# Side-chain swaps in a minibinder against a Hyphomicrobiales carrier domain

The surface that the binder covered consisted mainly of a helix and the loop following it, where exposed hydrophobic side chains lay among acidic ones. It belonged to a carrier domain-containing protein from Hyphomicrobiales, and the sequence used may represent only one domain of that protein.

Target sequence: MRTDDPAVAEIIDFISAEVGVDSSLLTPDTPVSELGISSLDLIETIFKLEGRFGIEIPNDGPLNGTDVTVGTLADHVATLIHAKQAGSA

Starting 70-residue minibinder: SRLRREALRAIENESPSLRKYATKNVDEADGARSREERRRAYRRIHMLAQGAGNRELVEIAERFLRELAQ

Modelled complex:
């Protein structure tokens, strides 16, 4: 997880808002399984992230992991955002 | 639509959440105004099917994605 990437912080804030948890209570090490949402609700959150940032998160990426944390998901999303920005610049 | 008939049959005994989310995306696919918009809807159905472990719906989504890519 990148320690000072502002995109990562924005993504974590977005996730906390979607799942209804104060962002101060989410850490990068928080397992996605502990968010109190179903697998399908997580997938819907992924769709909202895609729409929010104009990216496409691969089917076989973070959604297929058994040990996915908020930080791991945020890192992957941030990487996709930066790749899109570099290609557009 | 063919997608609607097949998908709704495949999920008729599934949880309310899967039925809700999948039906929403079937409707978006049927109402899509571009090939890219339709592809995104099919992809969302595919991801939901994988998340729910519904093998029949996975196969349906993969078939429609393949047909769209031609």
């Amino acid at each position: 997880m990148r320690t000072d990437d502002p995109a990562v912080a924005e993504i974590i804030d977005f996730i906390s808002a979607e799942v209804g948890v104060d962002s101060s209570l989410l850490t990068p090490d928080t397992p996605v399984s502990e968010l109190g949402i179903s697998s399908l609700d997580l997938i819907e959150t992924i769709f909202k992230l895609e729409g929010r940032f104009g990216i496409e998160i691969p089917n076989d990426g973070p959604l297929n992991g058994t040990d996915v944390t908020v930080g791991t998901l945020a890192d992957h999303v941030a990487t996709l955002i930066h790749a899109k920005q570099a290609g557009s610049a | 639509s063919r997608l609607r008939r097949e998908a709704l049959r495949a999920i008729e005994n599934e949880s309310p959440s899967l039925r809700k989310y999948a039906t929403k995306n079937v409707d978006e696919a049927d109402g899509a105004r571009s090939r890219e918009e339709r592809r995104r809807a099919y992809r969302r159905i595919h991801m939901l099917a994988q998340g729910a472990g519904n093998r029949e719906l996975v196969e349906i989504a993969e078939r429609f994605l393949r047909e769209l890519a031609q």

Every structure and binding outcome described here was predicted computationally, and none was measured.

In the starting model, the binder's second helix placed Leu18 and Tyr21 against target Leu40, and Lys24 beside target Glu44. Its third helix set Arg44, Met47 and Leu48 around target Phe47, while Arg39 and Arg43 paired with target Glu56. Each design was made from the best one so far, called the template, and compared with it.

## Aspartate in place of Tyr21, tryptophan in place of Met47

Aspartate in place of Tyr21, with tryptophan in place of Met47, was predicted to impair binding. The tryptophan reached well beyond methionine's contacts with target Phe47 and Asn59. The aspartate, however, only grazed target Leu40, whereas tyrosine had rested on Leu40 and Glu44 and hydrogen-bonded to Asp41. Binder Lys24 also lost its salt bridge. The losses around position 21 may have outweighed the added packing.

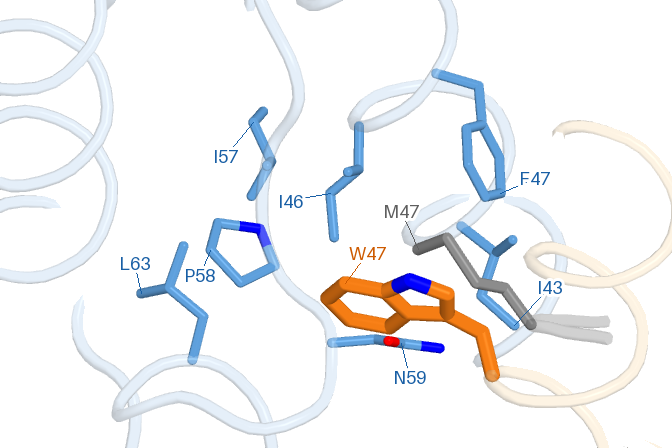
Tryptophan in place of Met47 near target Ile43, Phe47 and Asn59, with the old side chain gray, the new one orange and target residues blue. Only one of the repeated predictions is pictured each time, with dashes for its possible hydrogen bonds; the text goes by what most predictions agree on, which may be fewer bonds.

## Lysine in place of Arg43

Predicted affinity fell with lysine in place of Arg43. Arginine had formed salt bridges with target Glu50 and Glu56, lain against Glu56 and hydrogen-bonded to the backbone of Ile57. Lysine kept only the Glu56 bridge, suggesting that the site rewarded the broad guanidinium group and its several hydrogen-bond donors as well as its charge.

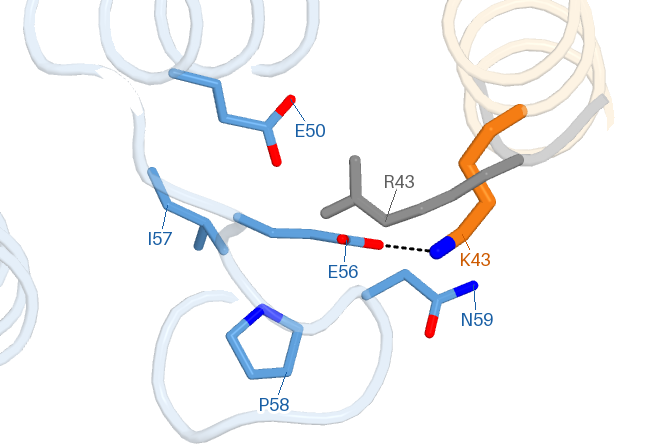
Lysine in place of Arg43, with target Glu50, Glu56 and Ile57.

## Valine in place of Ser17, glutamate in place of Arg44

The design with valine in place of Ser17 and glutamate in place of Arg44 scored far below the template. Serine had only brushed target Leu40, while arginine had lain against target Phe47. The variant could not be placed reliably on the target. Reversing a positive charge beside an acidic surface was a plausible cause, although the two swaps were not separated.

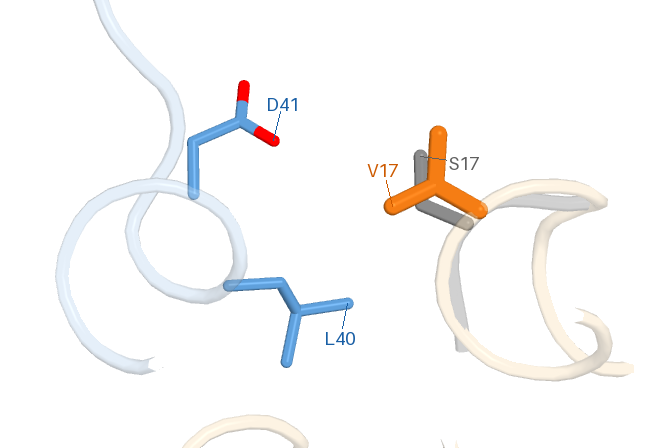
Valine in place of Ser17, overlaid on the template's pose near target Leu40 and Asp41.

## Tyrosine in place of Ser17, methionine in place of Leu48

With tyrosine in place of Ser17 and methionine in place of Leu48, predicted affinity fell sharply. Leucine had sat against target Ile43 and Phe47, and serine at the edge of Leu40. No dependable binding arrangement emerged, so the contacts could not show whether the bulky ring, the more flexible methionine or both were responsible.

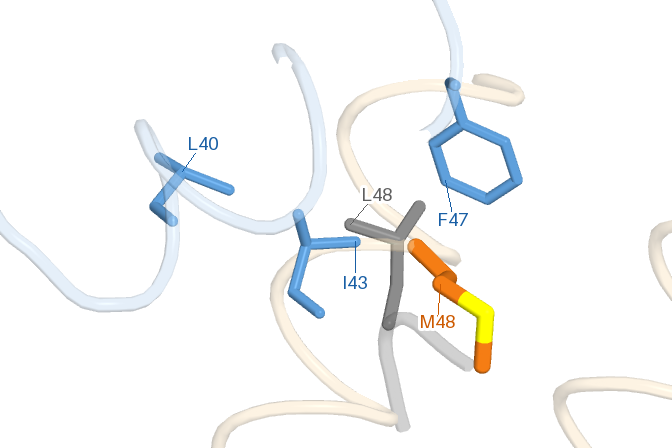
Methionine in place of Leu48, with target Leu40, Ile43 and Phe47.

## Isoleucine in place of Arg44

Isoleucine in place of Arg44 was predicted to be very harmful. Arginine had rested on target Phe47, and this swap alone left the binder's position uncertain. A hydrophobic side chain was apparently not enough there: the short, branched isoleucine may have lacked arginine's reach, its attraction to the acidic surroundings, or both.

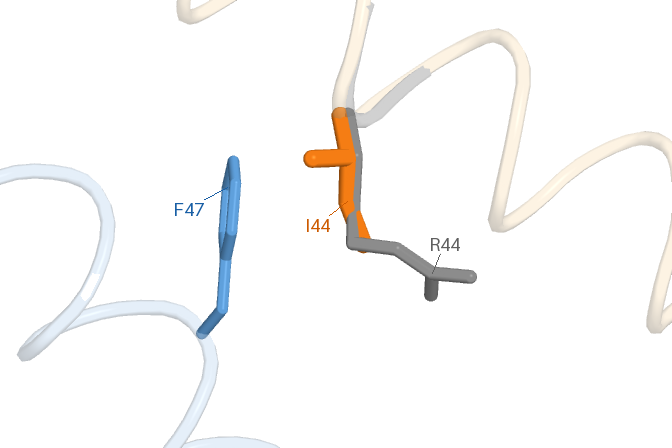
Isoleucine in place of Arg44, superimposed on the template's pose beside target Phe47.

## Leucine in place of Arg43, phenylalanine in place of Leu48

A design carrying leucine in place of Arg43 and phenylalanine in place of Leu48 was predicted to bind much more weakly. It gave no trustworthy model of the complex. Leucine cannot reproduce arginine's polar bonds to target Glu50, Glu56 and Ile57, and phenylalanine might have crowded target Ile43 and Phe47, but the share of each swap remained unknown.

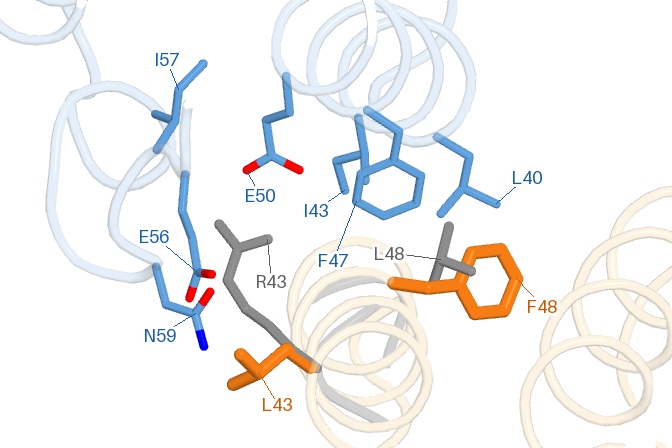
Phenylalanine in place of Leu48 and leucine in place of Arg43, overlaid on the template's pose near target Ile43, Phe47, Glu50 and Glu56.

## Threonine in place of Lys24, isoleucine in place of Leu48

Threonine in place of Lys24 and isoleucine in place of Leu48 together lowered predicted affinity. Threonine made no lasting contact where lysine had paired with target Glu44. Isoleucine kept leucine's contact with target Phe47 but lost the one with Ile43, showing how even an isomer can pack differently. Either loss could have contributed.

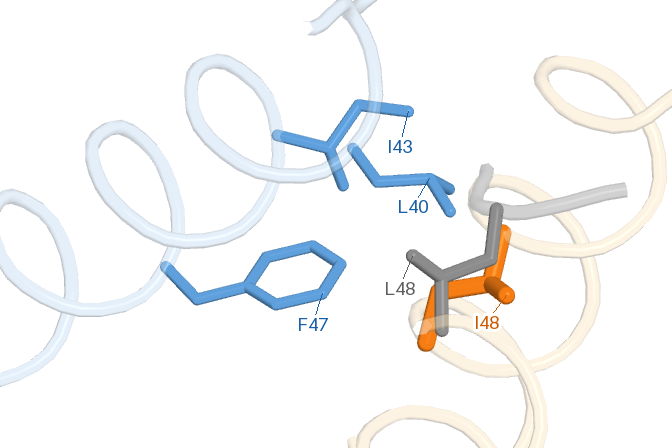
Isoleucine in place of Leu48, with target Leu40, Ile43 and Phe47.

## Histidine in place of Arg43

Histidine in place of Arg43 scored below the template. The shorter, mostly neutral side chain settled against target Asn59 and gave up the bonds to Glu50, Glu56 and Ile57. A new hydrogen bond from the backbone of binder Gly51 to target Ser39 apparently did not compensate.

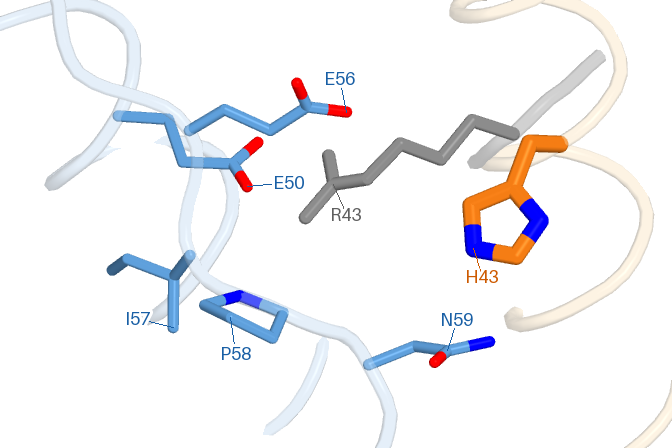
Histidine in place of Arg43, with target Glu50, Glu56, Ile57 and Asn59.

## Glycine in place of Ser15, lysine in place of Ser17

Predicted affinity rose with glycine in place of Ser15 and lysine in place of Ser17. Both serines had made only glancing contact with target Leu40. The glycine, in a loop, had no steady partner, while the lysine, on the second helix, lay against target Asp41 and formed a salt bridge with it. That charge pair offered a likely explanation, although an effect of glycine on the loop could not be excluded. This design became the template.

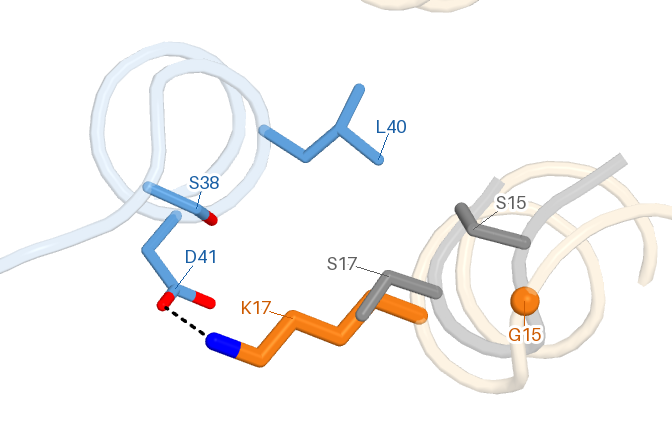
Lysine in place of Ser17 and glycine in place of Ser15, with target Ser38, Leu40 and Asp41.

## Serine in place of Arg2, tryptophan in place of Met47

Serine in place of Arg2, with tryptophan in place of Met47, was predicted to improve binding. Position 2, on the first helix, had no persistent target contact before or after. In this template methionine packed only against target Phe47, whereas the large indole spread across Ile43, Ile46, Phe47, Ile57, Pro58, Asn59 and Leu63. Binder Gln50 also gained a hydrogen bond to target Asn59.

Both swaps were carried forward. The result suggested that the earlier tryptophan design had suffered from its accompanying aspartate at position 21.

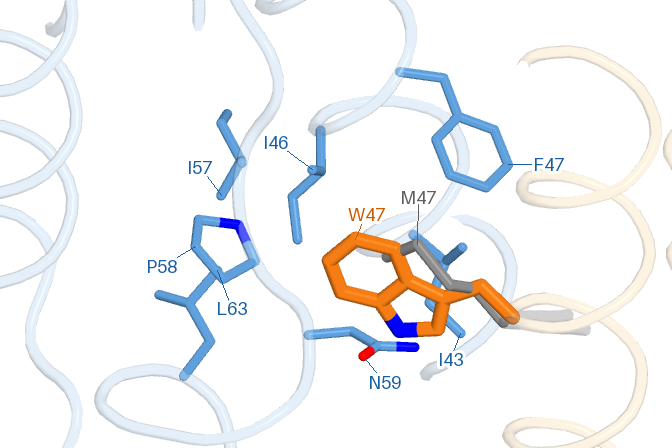
Tryptophan in place of Met47, among target Ile43, Ile46, Phe47, Ile57, Pro58, Asn59 and Leu63.

## Asparagine in place of Tyr21, methionine in place of Arg44

Combining asparagine in place of Tyr21 with methionine in place of Arg44 caused a large fall in predicted affinity. Asparagine retained only a faint contact with target Leu40, and binder Lys17 lost its hold on target Asp41. Methionine touched target Ile43 as well as Phe47, and binder Arg40 joined it against Phe47. The extra packing seemingly could not offset the loss of the tyrosine's contacts and a positive charge.

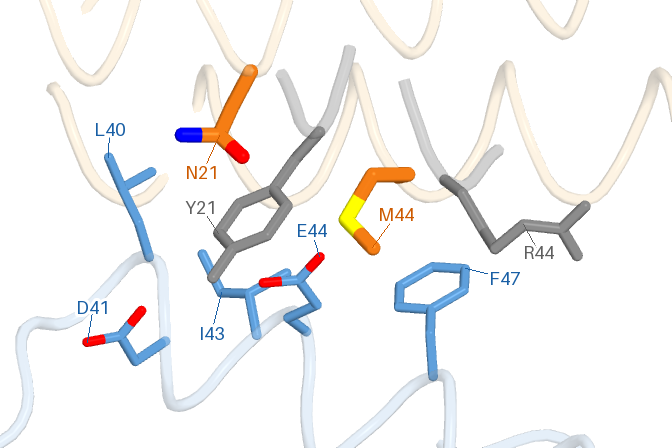
Asparagine in place of Tyr21 and methionine in place of Arg44, with target Leu40, Asp41, Ile43, Glu44 and Phe47.

## Tyrosine in place of Asn25

With tyrosine in place of Asn25, the design was predicted to bind more tightly. Asparagine, on the second helix, had scarcely reached target Phe47. Tyrosine lay against target Phe47 and Glu44 and hydrogen-bonded to the latter, and binder Arg44 gained a salt bridge with target Glu50. An aromatic ring tipped with a hydroxyl probably suited this boundary between hydrophobic and acidic surface. The swap was kept in the template.

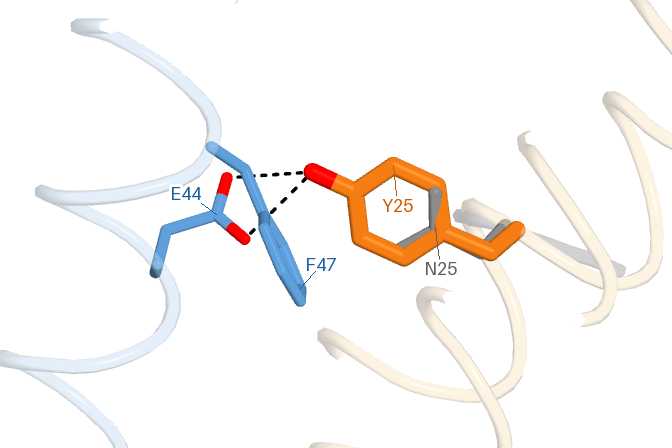
Tyrosine in place of Asn25, with target Glu44 and Phe47.

## Asparagine in place of Tyr21, lysine in place of Tyr25

Asparagine in place of Tyr21 and lysine in place of Tyr25 were together predicted to impair binding severely. Asparagine touched target Glu44 but lost tyrosine's contacts with Leu40 and Asp41. Lysine still met target Phe47 and formed a salt bridge with Glu44, yet binder Lys24 lost its own bridge to that residue. Binder Lys17 and Leu18 settled onto target Leu40 as Ala52 left it. Exchanging one salt bridge for another probably did little to replace two aromatic rings.

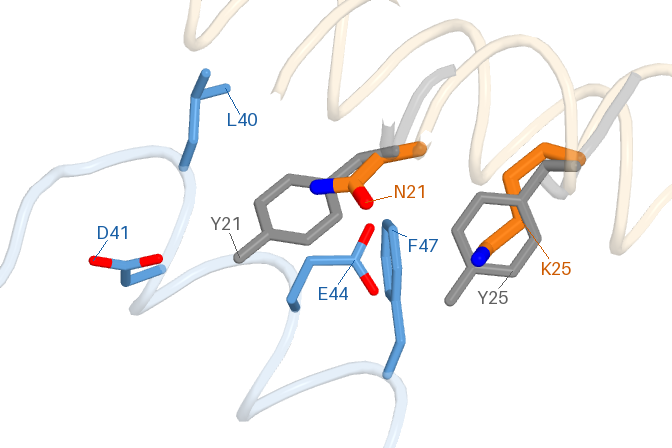
Lysine in place of Tyr25 and asparagine in place of Tyr21, with target Leu40, Asp41, Glu44 and Phe47.

## Phenylalanine in place of Leu18, glutamate in place of Arg43

The design with phenylalanine in place of Leu18 and glutamate in place of Arg43 scored far below the template. Phenylalanine rested on target Leu40, which leucine by then only skimmed. Glutamate, however, lost all of arginine's bonds and put a negative charge near target Glu56. Binder Trp47 also lost a hydrogen bond to target Asn59, and binder Ala52 its contact with Leu40. Given the other results at position 43, the charge reversal was the likelier cause.

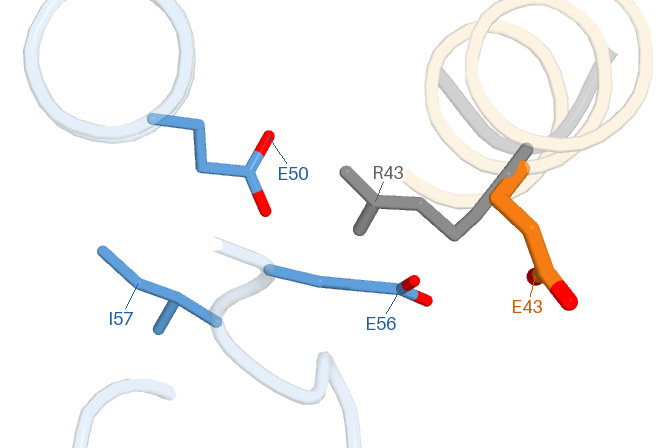
Glutamate in place of Arg43, with target Glu50, Glu56 and Ile57.

## Histidine in place of Arg43, threonine in place of Trp47

Histidine in place of Arg43, paired with threonine in place of Trp47, was predicted to be harmful. Histidine merely grazed target Asn59. Threonine kept contact with target Ile43, Phe47 and Asn59, including the hydrogen bond, but no longer reached Ile46, Ile57, Pro58 or Leu63. Binder Gln50 lost its hydrogen bond too. Binder Arg40 took up contacts with target Glu50 and Glu56, which may have cushioned these losses.

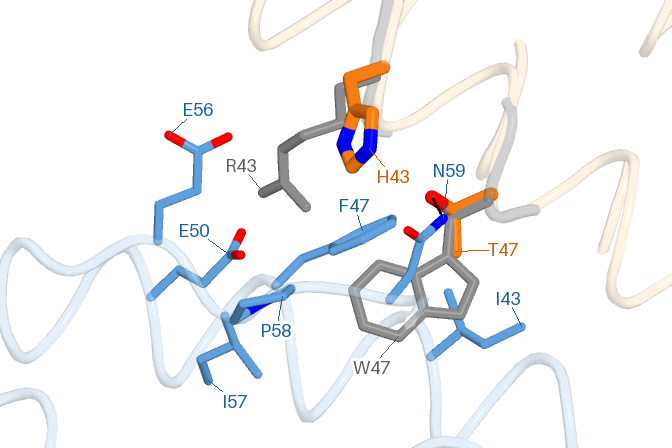
Threonine in place of Trp47 and histidine in place of Arg43, with target Ile43, Phe47, Glu50, Glu56 and Asn59.

## Valine in place of Arg44, methionine in place of Trp47

Predicted affinity fell steeply with valine in place of Arg44 and methionine in place of Trp47. Valine still touched target Phe47 but could not pair with Glu50, and methionine reached only target Phe47 and Asn59. Binder Tyr25 and Leu48 both came away from target Phe47, although Arg43 gained contact with it, and binder Gln50 lost its bond to Asn59. The two smaller side chains appeared to disturb packing well beyond their own positions.

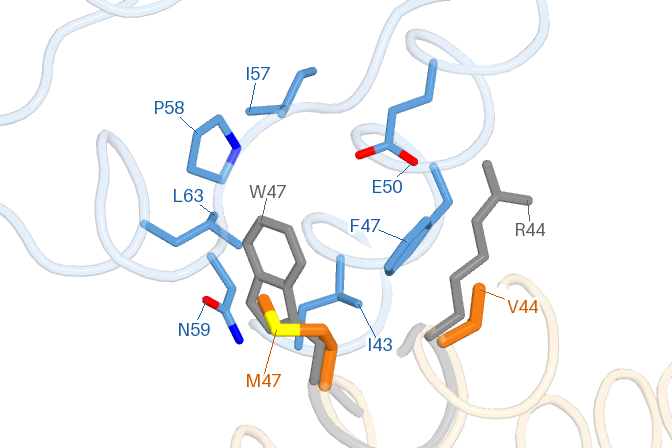
Methionine in place of Trp47 and valine in place of Arg44, with target Ile43, Phe47, Glu50 and Asn59.

## Aspartate in place of Asn13, phenylalanine in place of Trp47

Aspartate in place of Asn13, with phenylalanine in place of Trp47, was predicted to be harmless, scoring about level with the template. Loop position 13 had no stable target contact in either form. The binder's new phenylalanine covered target Ile43, Ile46, Phe47 and Asn59 but not Ile57, Pro58 or Leu63, and binder Ala52 left target Leu40. A smaller aromatic ring may therefore have supplied most of the useful packing. The template was left unchanged.

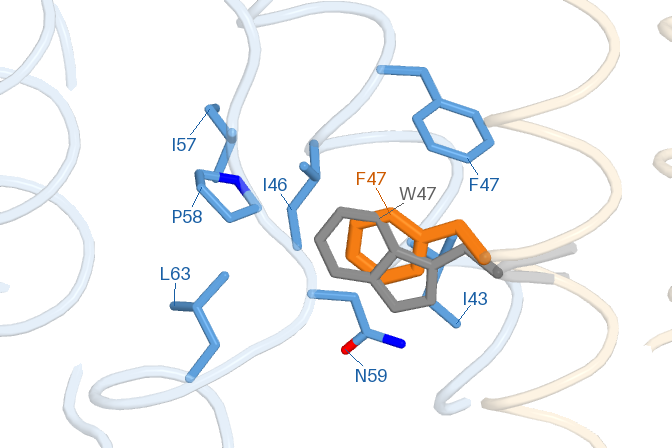
Phenylalanine in place of Trp47, with target Ile43, Ile46, Phe47 and Asn59.

## The final design and what the predictions favored

The best design was the one that introduced tyrosine in place of Asn25. It also carried serine in place of Arg2, glycine in place of Ser15, lysine in place of Ser17 and tryptophan in place of Met47. It scored far above the starting binder, and its interface was predicted with confidence.

Final sequence: SSLRREALRAIENEGPKLRKYATKYVDEADGARSREERRRAYRRIHWLAQGAGNRELVEIAERFLRELAQ

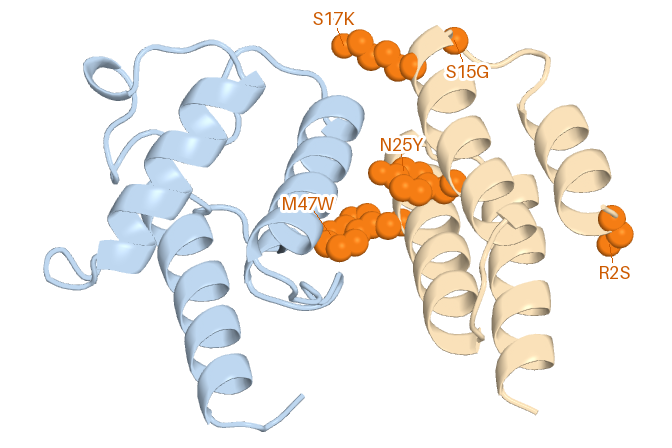
The whole final complex, with the target pale blue, the binder pale orange and the side chains that differ from the start as orange spheres.

The predictions favored aromatic packing bordered by positive charge. On the binder's third helix, position 47 did best with tryptophan, or apparently phenylalanine, over target Ile43, Ile46 and Phe47, with Leu48 alongside. Position 43 called for arginine to link target Glu50, Glu56 and the Ile57 backbone, and even lysine fell short. Arginine was also preferred at position 44, where it could lie on target Phe47 and reach Glu50.

On the second helix, the predictions favored tyrosines at positions 21 and 25, each combining packing with a hydrogen bond to a target carboxylate, and lysines at 17 and 24 opposite target Asp41 and Glu44. The evidence for positions 25, 43 and 44 included single swaps, while the rest came from pairs and was less certain. The changes to avoid, on these predictions, were acidic residues at positions 21, 43 or 44, hydrophobic replacements for Arg43 or Arg44, and non-aromatic side chains at positions 21, 25 and 47.